Changing an antibody against a Bacillaceae sporulation protein

The target is a sporulation protein from Bacillaceae, and the sequence used here may be just one domain of it. The site is a largely helical surface with a few loop residues, where charged side chains mix with aromatic and aliphatic ones.

Target sequence: MDQSLTYLQEVLSNYTEEIDAIRDIDEKISTNQYPSENLFSRDLDEEESRILREIILKEIHHANESGDHERGYQLHEVYELLY

Starting antibody Fv: VH: EVQLVESGGGLVQPGGSLRLSCAASGFTFSDYFMNWVRQAPGKGLEWVGEIKKKAVGSTTHYAESVKGRFTISRDDSKNSLYLQMNSLKTEDTAVYYCARVKIEYPPYYGVDIALDPWGQGTTVTVSS VL: DIVMTQTPLSLSVTPGQPASISCKSSQSRLFELSSLALNWVLQKPGQSPQRLIYEASNRDSGVPDRFSGSGSGTDFTLKISRVEAEDVGVYYCMQLLGRPTFGQGTKLEIK

Backbone model:
């Protein structure tokens, strides 16, 4: 699995109980074993994409505040796929 | 100087086809997402579609009003963006702009997104 | 999709007087991201759009300080403290997070 998708799944785990759509997205990543974030992004509908963009932006901000450079970089790559 | 120049507009009958071009200069074209935006006479701006940068697969997305009829493509070796318009309708009459998507990641905001620059536009008229 | 609604759609102002334009989005963001990628642009007659404000409140380079943006959540405002003749044109709010959506535009004219 792509390293960006690994960071994304870690982020999504924080929201699966709170947001039903995130549970569905997390299951999609786990079930389909995407070889790249590009192939993953092609399976998203517009609502899934919107939700992910907002979560990823919040987590990029959080990574920047905490100085987690690798996490921030990987989340930026996923964000550009979803934009 | 960062610049976008559209060309290929003209008069075409309903059902016809046109291909618009957008020539980019002054920046590394392959590193940027690109958009088409149109403006019907006397109306506001309407997003037409986008093509993503090379590094993320140059995938495309379209407004529902043009999906299936319009195709966006890019040639990174020529710094050029294209809009192929088929099955044209009178409601497609507009000035068509290309615009670069500039995405920046400032430390305190996460993301700043702009359409910058815009081209000067090329006019498409679909009329009998 | 997010709908951006501007009011008023037309504004006629005596030079030197203030102007105010409202922009409302149809949706709140999931988090406090409301101002992110919220831009105001001006399209002067015969020209392509030019950015005035980014992130709801930050003036772009070279934009006079008589222009100010504010707002959060779903409600955003562009203000011009003293309208000048060169301010004539159509003002748009734009949300650029995901699929771009634009307000209908507000045409500013001088009385």
């Amino acid at each position: 699995m792509d390293q960006s998708l690994t960071y994304l799944q870690e982020v999504l785990s924080n929201y699966t109980e709170e947001i039903d759509a995130i549970r569905d997205i997390d299951e999609k990543i786990s079930t389909n074993q995407y070889p790249s974030e590009n192939l993953f992004s092609r399976d998203l509908d517009e609502e899934e994409s919107r939700i992910l963009r907002e979560i990823i932006l919040k987590e990029i901000h959080h990574a920047n505040e905490s100085g987690d450079h690798e996490r921030g970089y990987q989340l930026h790559e996923v964000y550009e796929l979803l934009y | 100087e960062v610049q976008l120049v559209e060309s290929g507009g003209g008069l075409v009958q309903p059902g016809g086809s046109l291909r618009l071009s957008c020539a980019a200069s002054g920046f590394t074209f392959s590193d940027y997402f690109m958009n088409w935006v149109r403006q019907a006479p006397g109306k506001g701006l309407e997003w037409v579609g986008e093509i993503k940068k090379k590094a993320v697969g140059s995938t495309t997305h379209y407004a529902e009003s043009v999906k299936g009829r319009f195709t966006i493509s890019r040639d990174d070796s020529k710094n050029s963006l294209y809009l192929q318009m088929n099955s044209l309708k009178t409601e497609d009459t507009a000035v068509y702009y290309c615009a670069r998507v500039k995405i920046e990641y400032p430390p305190y905001y996460g993301v700043d997104i702009a359409l910058d620059p815009w081209g000067q536009g090329t006019t498409v008229t679909v009329s009998s | 999709d997010i709908v951006m609604t501007q009011t008023p759609l037309s504004l006629s102002v005596t030079p030197g007087q203030p102007a105010s334009i409202s922009c409302k989005s149809s949706q709140s963001r999931l988090f406090e991201l409301s101002s992110l990628a919220l831009n105001w642009v001006l399209q002067k007659p015969g020209q392509s759009p030019q950015r005035l404000i980014y992130e709801a409140s930050n003036r772009d380079s070279g934009v006079p300080d008589r222009f100010s943006g504010s707002g959060s959540g779903t409600d955003f405002t562009l203000k011009i403290s003293r309208v000048e003749a060169e301010d004539v044109g159509v003002y748009y709010c734009m949300q650029l997070l995901g699929r771009p959506t634009f307000g209908q535009g507000t045409k500013l004219e001088i009385k």

HC and LC mark the antibody's heavy and light chains, each numbered sequentially. Every structure and binding outcome here comes from computation rather than experiment. Each mutant is made from the best design so far and compared with it, beginning with the starting antibody, which has no reliable modelled position on the target.

The first mutant, HC E50W in CDR-H2, underperforms in silico. A large aromatic ring replaces an acidic side chain, but neither version settles convincingly on the target, so there are no contacts to explain the loss. HC Glu50 stays.

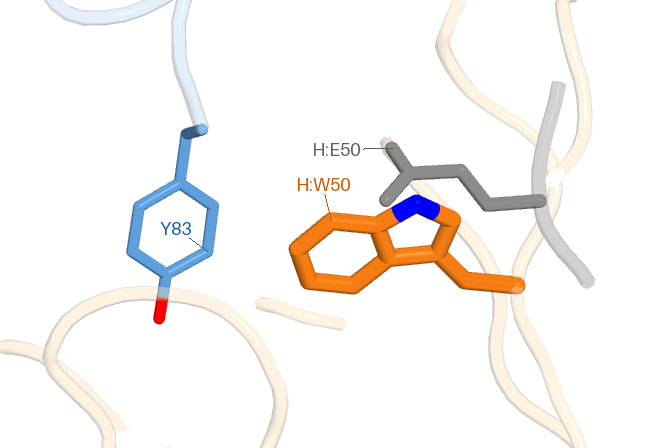
HC E50W is shown near target Tyr83, with the old side chain in gray, the new one in orange and the target in blue. Dashes in these pictures mark polar contacts in a single prediction; the discussion ignores those that don't recur across predictions.

With HC Y105N in CDR-H3, predicted binding is reduced. Asparagine can still form hydrogen bonds, but it lacks the broad ring of tyrosine. Lost packing surface is a possible cause, though only a guess while the placement of both designs is uncertain. The tyrosine is retained.

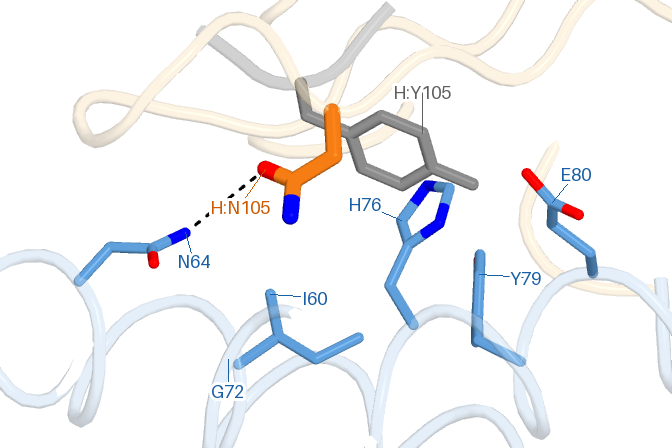
HC Y105N is shown with target Ile60, Asn64, Gly72, His76, Tyr79 and Glu80.

One position along, HC P106L is expected to enhance affinity. The antibody now takes up a well-defined position on the target, yet the new leucine only grazes target Asn64. So light a contact hardly explains the gain. More plausibly, removing proline's backbone constraint lets CDR-H3 bring its other side chains to the surface. This mutant becomes the best design so far.

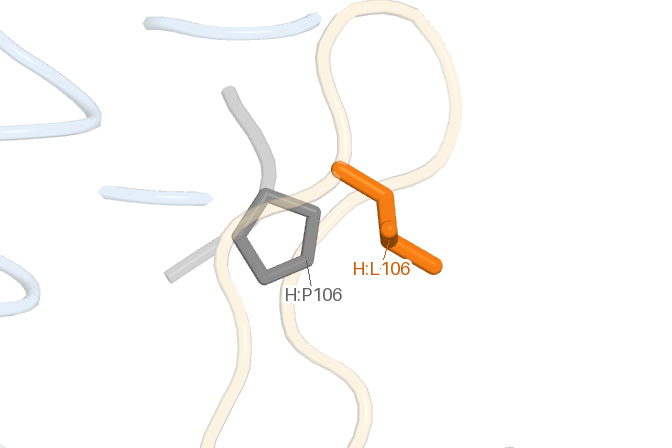
HC P106L is shown with the old antibody laid onto the new pose and no target residue near enough to draw.

HC I113W, further along CDR-H3, is expected to reduce affinity sharply. The isoleucine rests against target Tyr79 and Tyr83, and with tryptophan in its place the complex can no longer be modelled reliably. The indole is probably too bulky for the space beside those rings. The change is dropped.

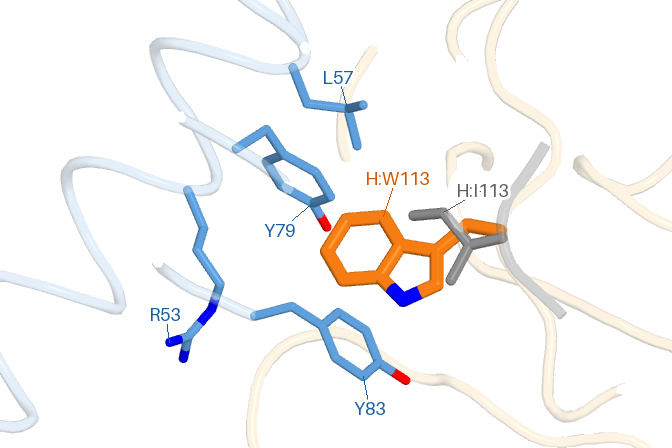
HC I113W is laid onto the earlier design's pose, beside target Arg53, Leu57, Tyr79 and Tyr83.

In CDR-L1, LC L33Y leaves predicted binding essentially unchanged. Leucine lies against target Glu54 and Lys58, whereas tyrosine meets Lys58 and His61. Elsewhere, HC Tyr105 gains contact with target Asn64 and LC Leu97 with target Glu54, while LC Leu36 loses target Leu57. Gains and losses appear to cancel, and the change is not kept.

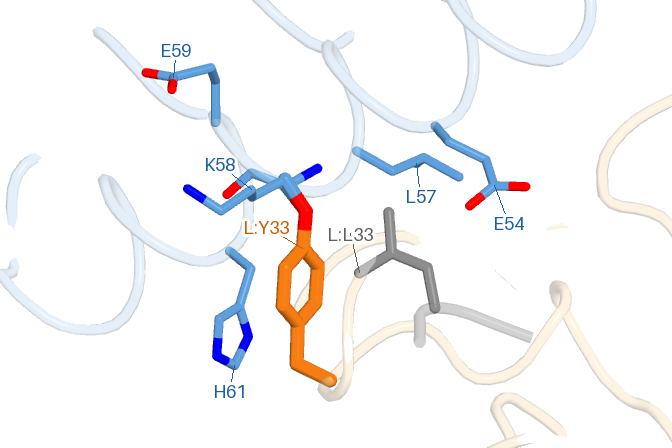
LC L33Y is shown with target Glu54, Leu57, Lys58, Glu59 and His61, the old antibody laid onto the new pose.

HC S58G in CDR-H2 performs about the same in silico as the best design so far. Neither serine nor glycine touches the target consistently, and the loss of packing between LC Leu30 and target Ile55 seems to cost little. Serine remains.

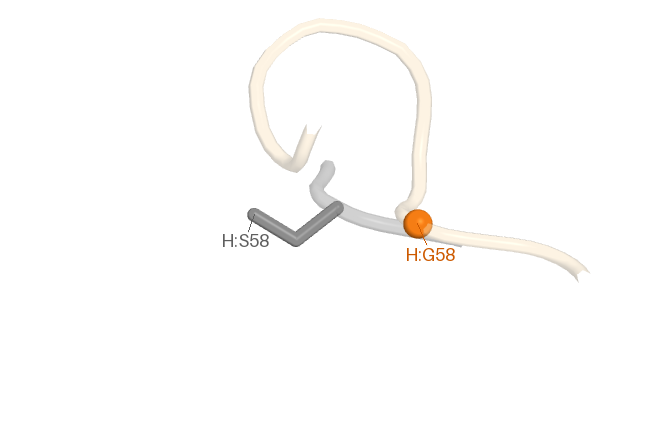
HC S58G is shown with no target residue close enough to draw.

The mutant LC L33V outperforms the best design so far in silico. Valine keeps leucine's contacts with target Glu54 and Lys58, and nearby LC Phe31 now reaches target Ile51. However, HC Val111 loses target Leu57, and LC Leu30 gives up both its backbone hydrogen bond to target Glu54 and its contact with Ile55. The shorter, branched side chain may seat CDR-L1 better than leucine or tyrosine does, although the contacts alone do not show why. The change is carried forward.

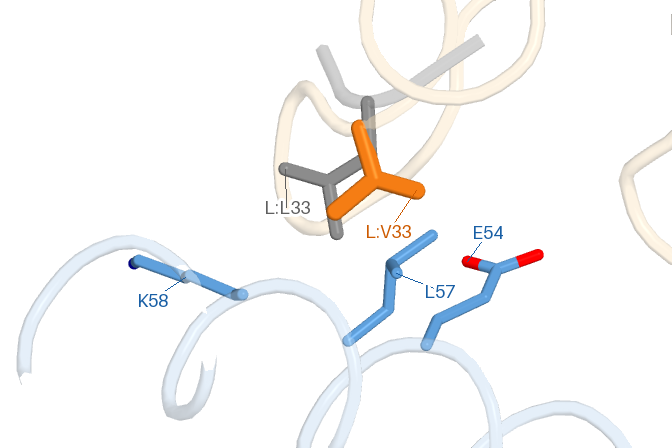
LC L33V is shown beside target Glu54, Leu57 and Lys58.

When LC G98Y is made in CDR-L3, predicted binding is improved. Glycine offers only a backbone hydrogen bond to target Tyr83. Tyrosine instead lies against target Arg50 and Glu54 and hydrogen-bonds to Glu54. A neutral ring with a polar tip probably suits this patch of opposite charges.

The wider interface shifts too. HC Phe33 meets target Leu81, HC Val56 meets target Asn38, and HC Leu106 gains a backbone hydrogen bond to target Asn64. In exchange, HC Lys53 loses its salt bridge to target Glu80, HC Val111 its backbone hydrogen bond to target His61, and LC Arg29 its packing against target Glu54. The tyrosine is kept.

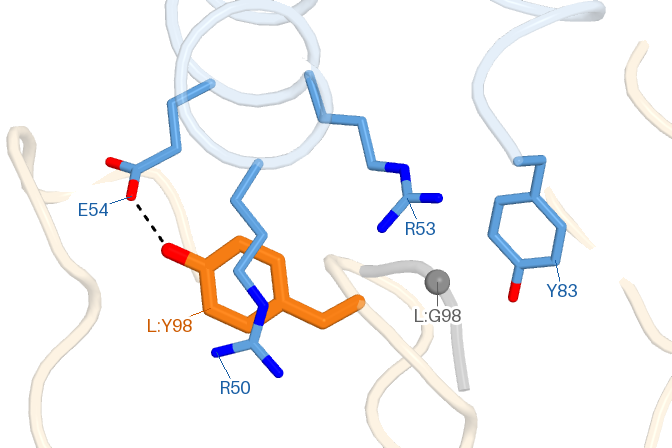
LC G98Y is shown among target Arg50, Arg53, Glu54 and Tyr83.

Back in CDR-H2, HC E50P is expected to leave affinity much as it is. Glutamate touches target Tyr83, while proline makes no lasting contact. That contact therefore looks dispensable, even though tryptophan fares worse at this position in the starting antibody. Proline is not adopted.

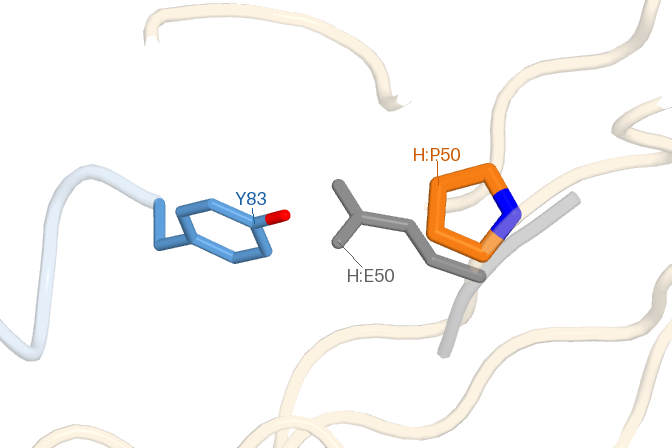
HC E50P is shown next to target Tyr83.

HC I103P in CDR-H3 underperforms in silico by a wide margin. Isoleucine presses against target Tyr79 and Glu80, and proline against Tyr79 and Tyr83. HC Lys53 regains its salt bridge to target Glu80, but the links from HC Phe33, Val56 and Leu106 to target Leu81, Asn38 and Asn64, respectively, disappear. Such scattered losses suggest that proline reshapes the loop and shifts the heavy chain. Isoleucine stays.

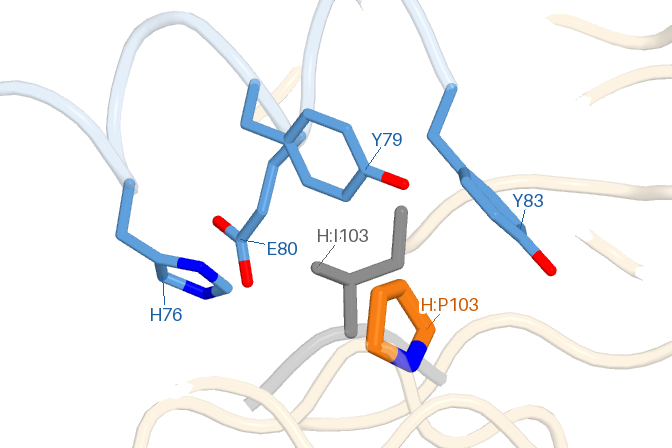
HC I103P is shown with target His76, Tyr79, Glu80 and Tyr83.

With LC L36P in CDR-L1, predicted binding is greatly reduced. Leucine covers target Leu57 and His61, and proline holds neither. Although LC Phe31 picks up target Ile19, LC Asp1 loses its salt bridge to target Arg50, LC Arg29 its packing against target Glu47, and HC Leu106 its backbone hydrogen bond to target Asn64. The likely cause is lost hydrophobic contact together with a distorted loop, and the change is discarded.

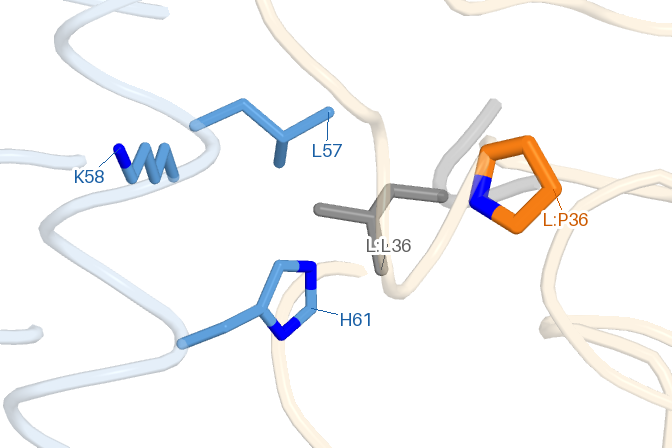
LC L36P is shown near target Leu57, Lys58 and His61.

HC V101I, near the base of CDR-H3, roughly matches the best design so far in silico. Valine has no persistent contact in this model, while the longer isoleucine reaches target Tyr83. That gain may be offset as HC Leu106 loses its backbone hydrogen bond to target Asn64 and HC Val111 parts from target Leu57. Valine is retained.

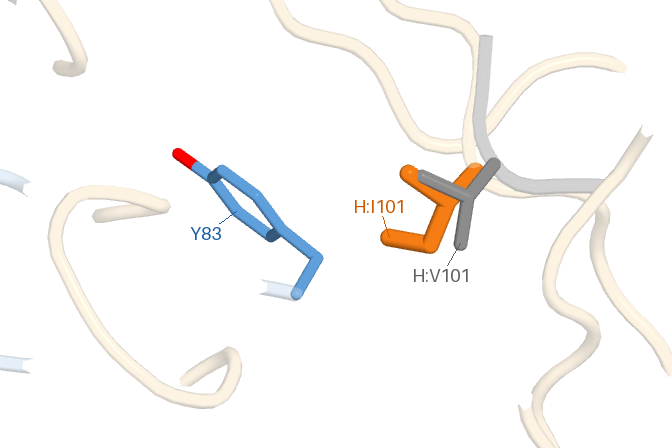
HC V101I is shown beside target Tyr83.

For HC Y108V, in the middle of CDR-H3, predicted binding is about unchanged. The tyrosine leans on target His69, whereas valine only brushes Asn64, and HC Val111 again loses target Leu57. The ring at this position apparently contributes little. The change is not carried forward.

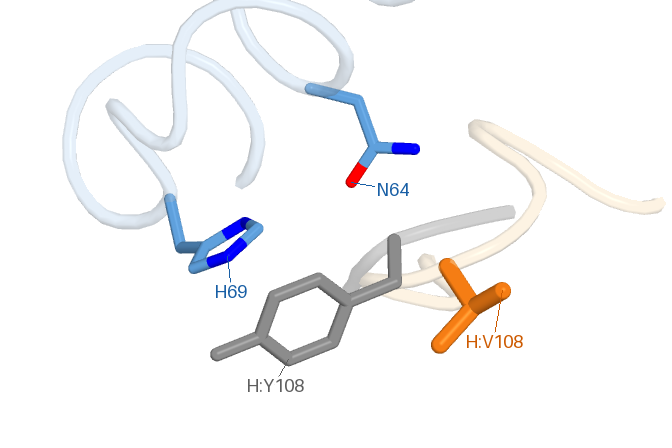
HC Y108V is shown with target Asn64 and His69.

LC Y98R in CDR-L3 is expected to reduce affinity. Arginine still touches target Arg50 and forms a salt bridge with Glu46, but it gives up the hydrogen bond to Glu54 and brings positive charge close to Arg50 and Arg53. The salt bridge from LC Asp1 to target Arg50 also goes, as does the packing of HC Val56 against target Asn38 and LC Arg29 against target Glu47. Repulsion and lost contacts probably outweigh the new ion pair, and tyrosine stays.

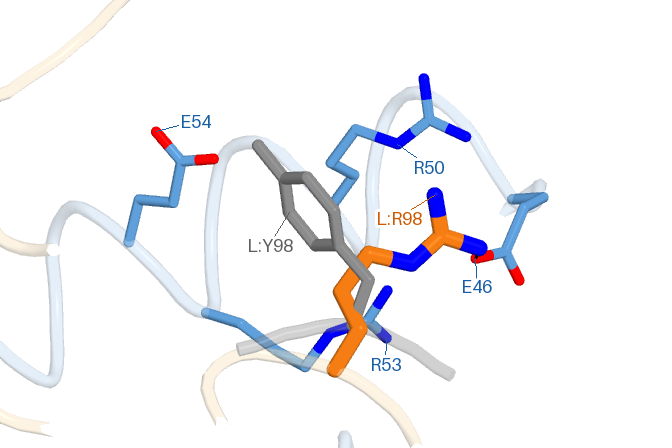
LC Y98R is shown among target Glu46, Arg50, Arg53 and Glu54.

HC I113V in CDR-H3 makes little difference to predicted binding. In the current design, isoleucine contacts target Leu57 and Tyr79. Valine contacts Tyr79 and Tyr83, and HC Val111 slips away from target Leu57. Taken with the tryptophan result, this suggests a space that accepts compact branched side chains but not much more bulk. Isoleucine remains.

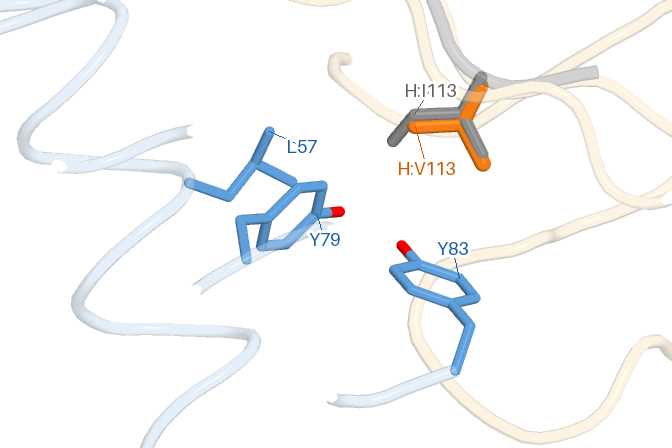
HC I113V is shown with target Leu57, Tyr79 and Tyr83.

The CDR-L1 mutant LC R29Y underperforms in silico. Arginine lies along target Glu47, forms a salt bridge with it and makes a backbone hydrogen bond to Glu54. Tyrosine merely skims Glu54, and the salt bridge between LC Asp1 and target Arg50 is lost as well. These acidic target residues seem better served by a flexible, positive side chain, and arginine is kept.

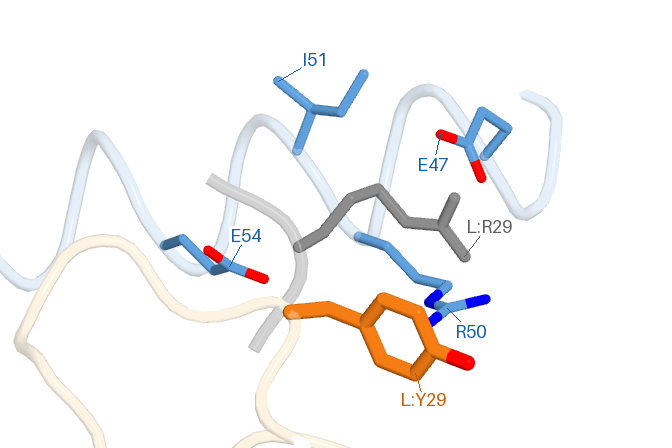
LC R29Y is shown near target Glu47, Arg50, Ile51 and Glu54.

HC V111I in CDR-H3 is expected to enhance affinity. Both side chains sit against target Leu57, Ile60 and Tyr79, so the extra carbon presumably fills the same hydrophobic patch more snugly. Nearby, HC Tyr108 takes over from HC Leu106 in making a backbone hydrogen bond to target Asn64, and HC Tyr105 loses its hydrogen bond to the backbone of target His69. The change is kept.

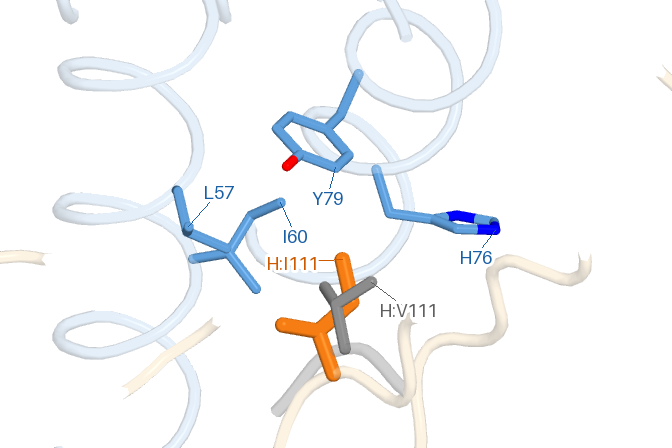
HC V111I is shown with target Leu57, Ile60, His76 and Tyr79.

The best design overall combines HC P106L and V111I with LC L33V and G98Y. It far outperforms the starting antibody in silico, and its interface is modelled with confidence.

Final antibody Fv: VH: EVQLVESGGGLVQPGGSLRLSCAASGFTFSDYFMNWVRQAPGKGLEWVGEIKKKAVGSTTHYAESVKGRFTISRDDSKNSLYLQMNSLKTEDTAVYYCARVKIEYLPYYGIDIALDPWGQGTTVTVSS VL: DIVMTQTPLSLSVTPGQPASISCKSSQSRLFEVSSLALNWVLQKPGQSPQRLIYEASNRDSGVPDRFSGSGSGTDFTLKISRVEAEDVGVYYCMQLLYRPTFGQGTKLEIK

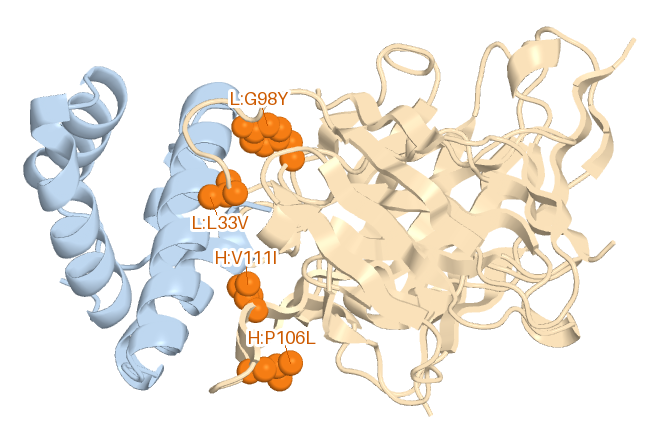
The whole final complex is shown with the target in pale blue, the antibody in pale orange and the side chains that differ from the start as orange spheres.

Against this target, the predictions favor branched hydrophobic side chains on the patch formed by target Leu57, Ile60, Tyr79 and Tyr83. HC Ile103, Ile111 and Ile113 supply them, with LC Leu36 alongside on target Leu57 and His61. Isoleucine is preferred to valine at HC 111, while either serves at HC 113. HC Tyr105 spreads its ring across the surface around target Ile60, Tyr73 and His76 and hydrogen-bonds to Asn64 and His69. Beside it, leucine is favored over proline at HC 106, probably for the sake of loop shape.

On the charged part of the site, the predictions favor a positive LC Arg29 facing target Glu47, a compact LC Val33 against target Glu54 and Lys58, and a neutral, hydrogen-bonding LC Tyr98 at target Arg50 and Glu54. They are largely indifferent to the changes tried at HC 58, 101 and 108. They weigh most heavily against proline at HC 103 or LC 36 and tryptophan at HC 113, and they also discourage trading LC Arg29 for tyrosine or placing a positive charge at LC 98, beside target Arg50 and Arg53.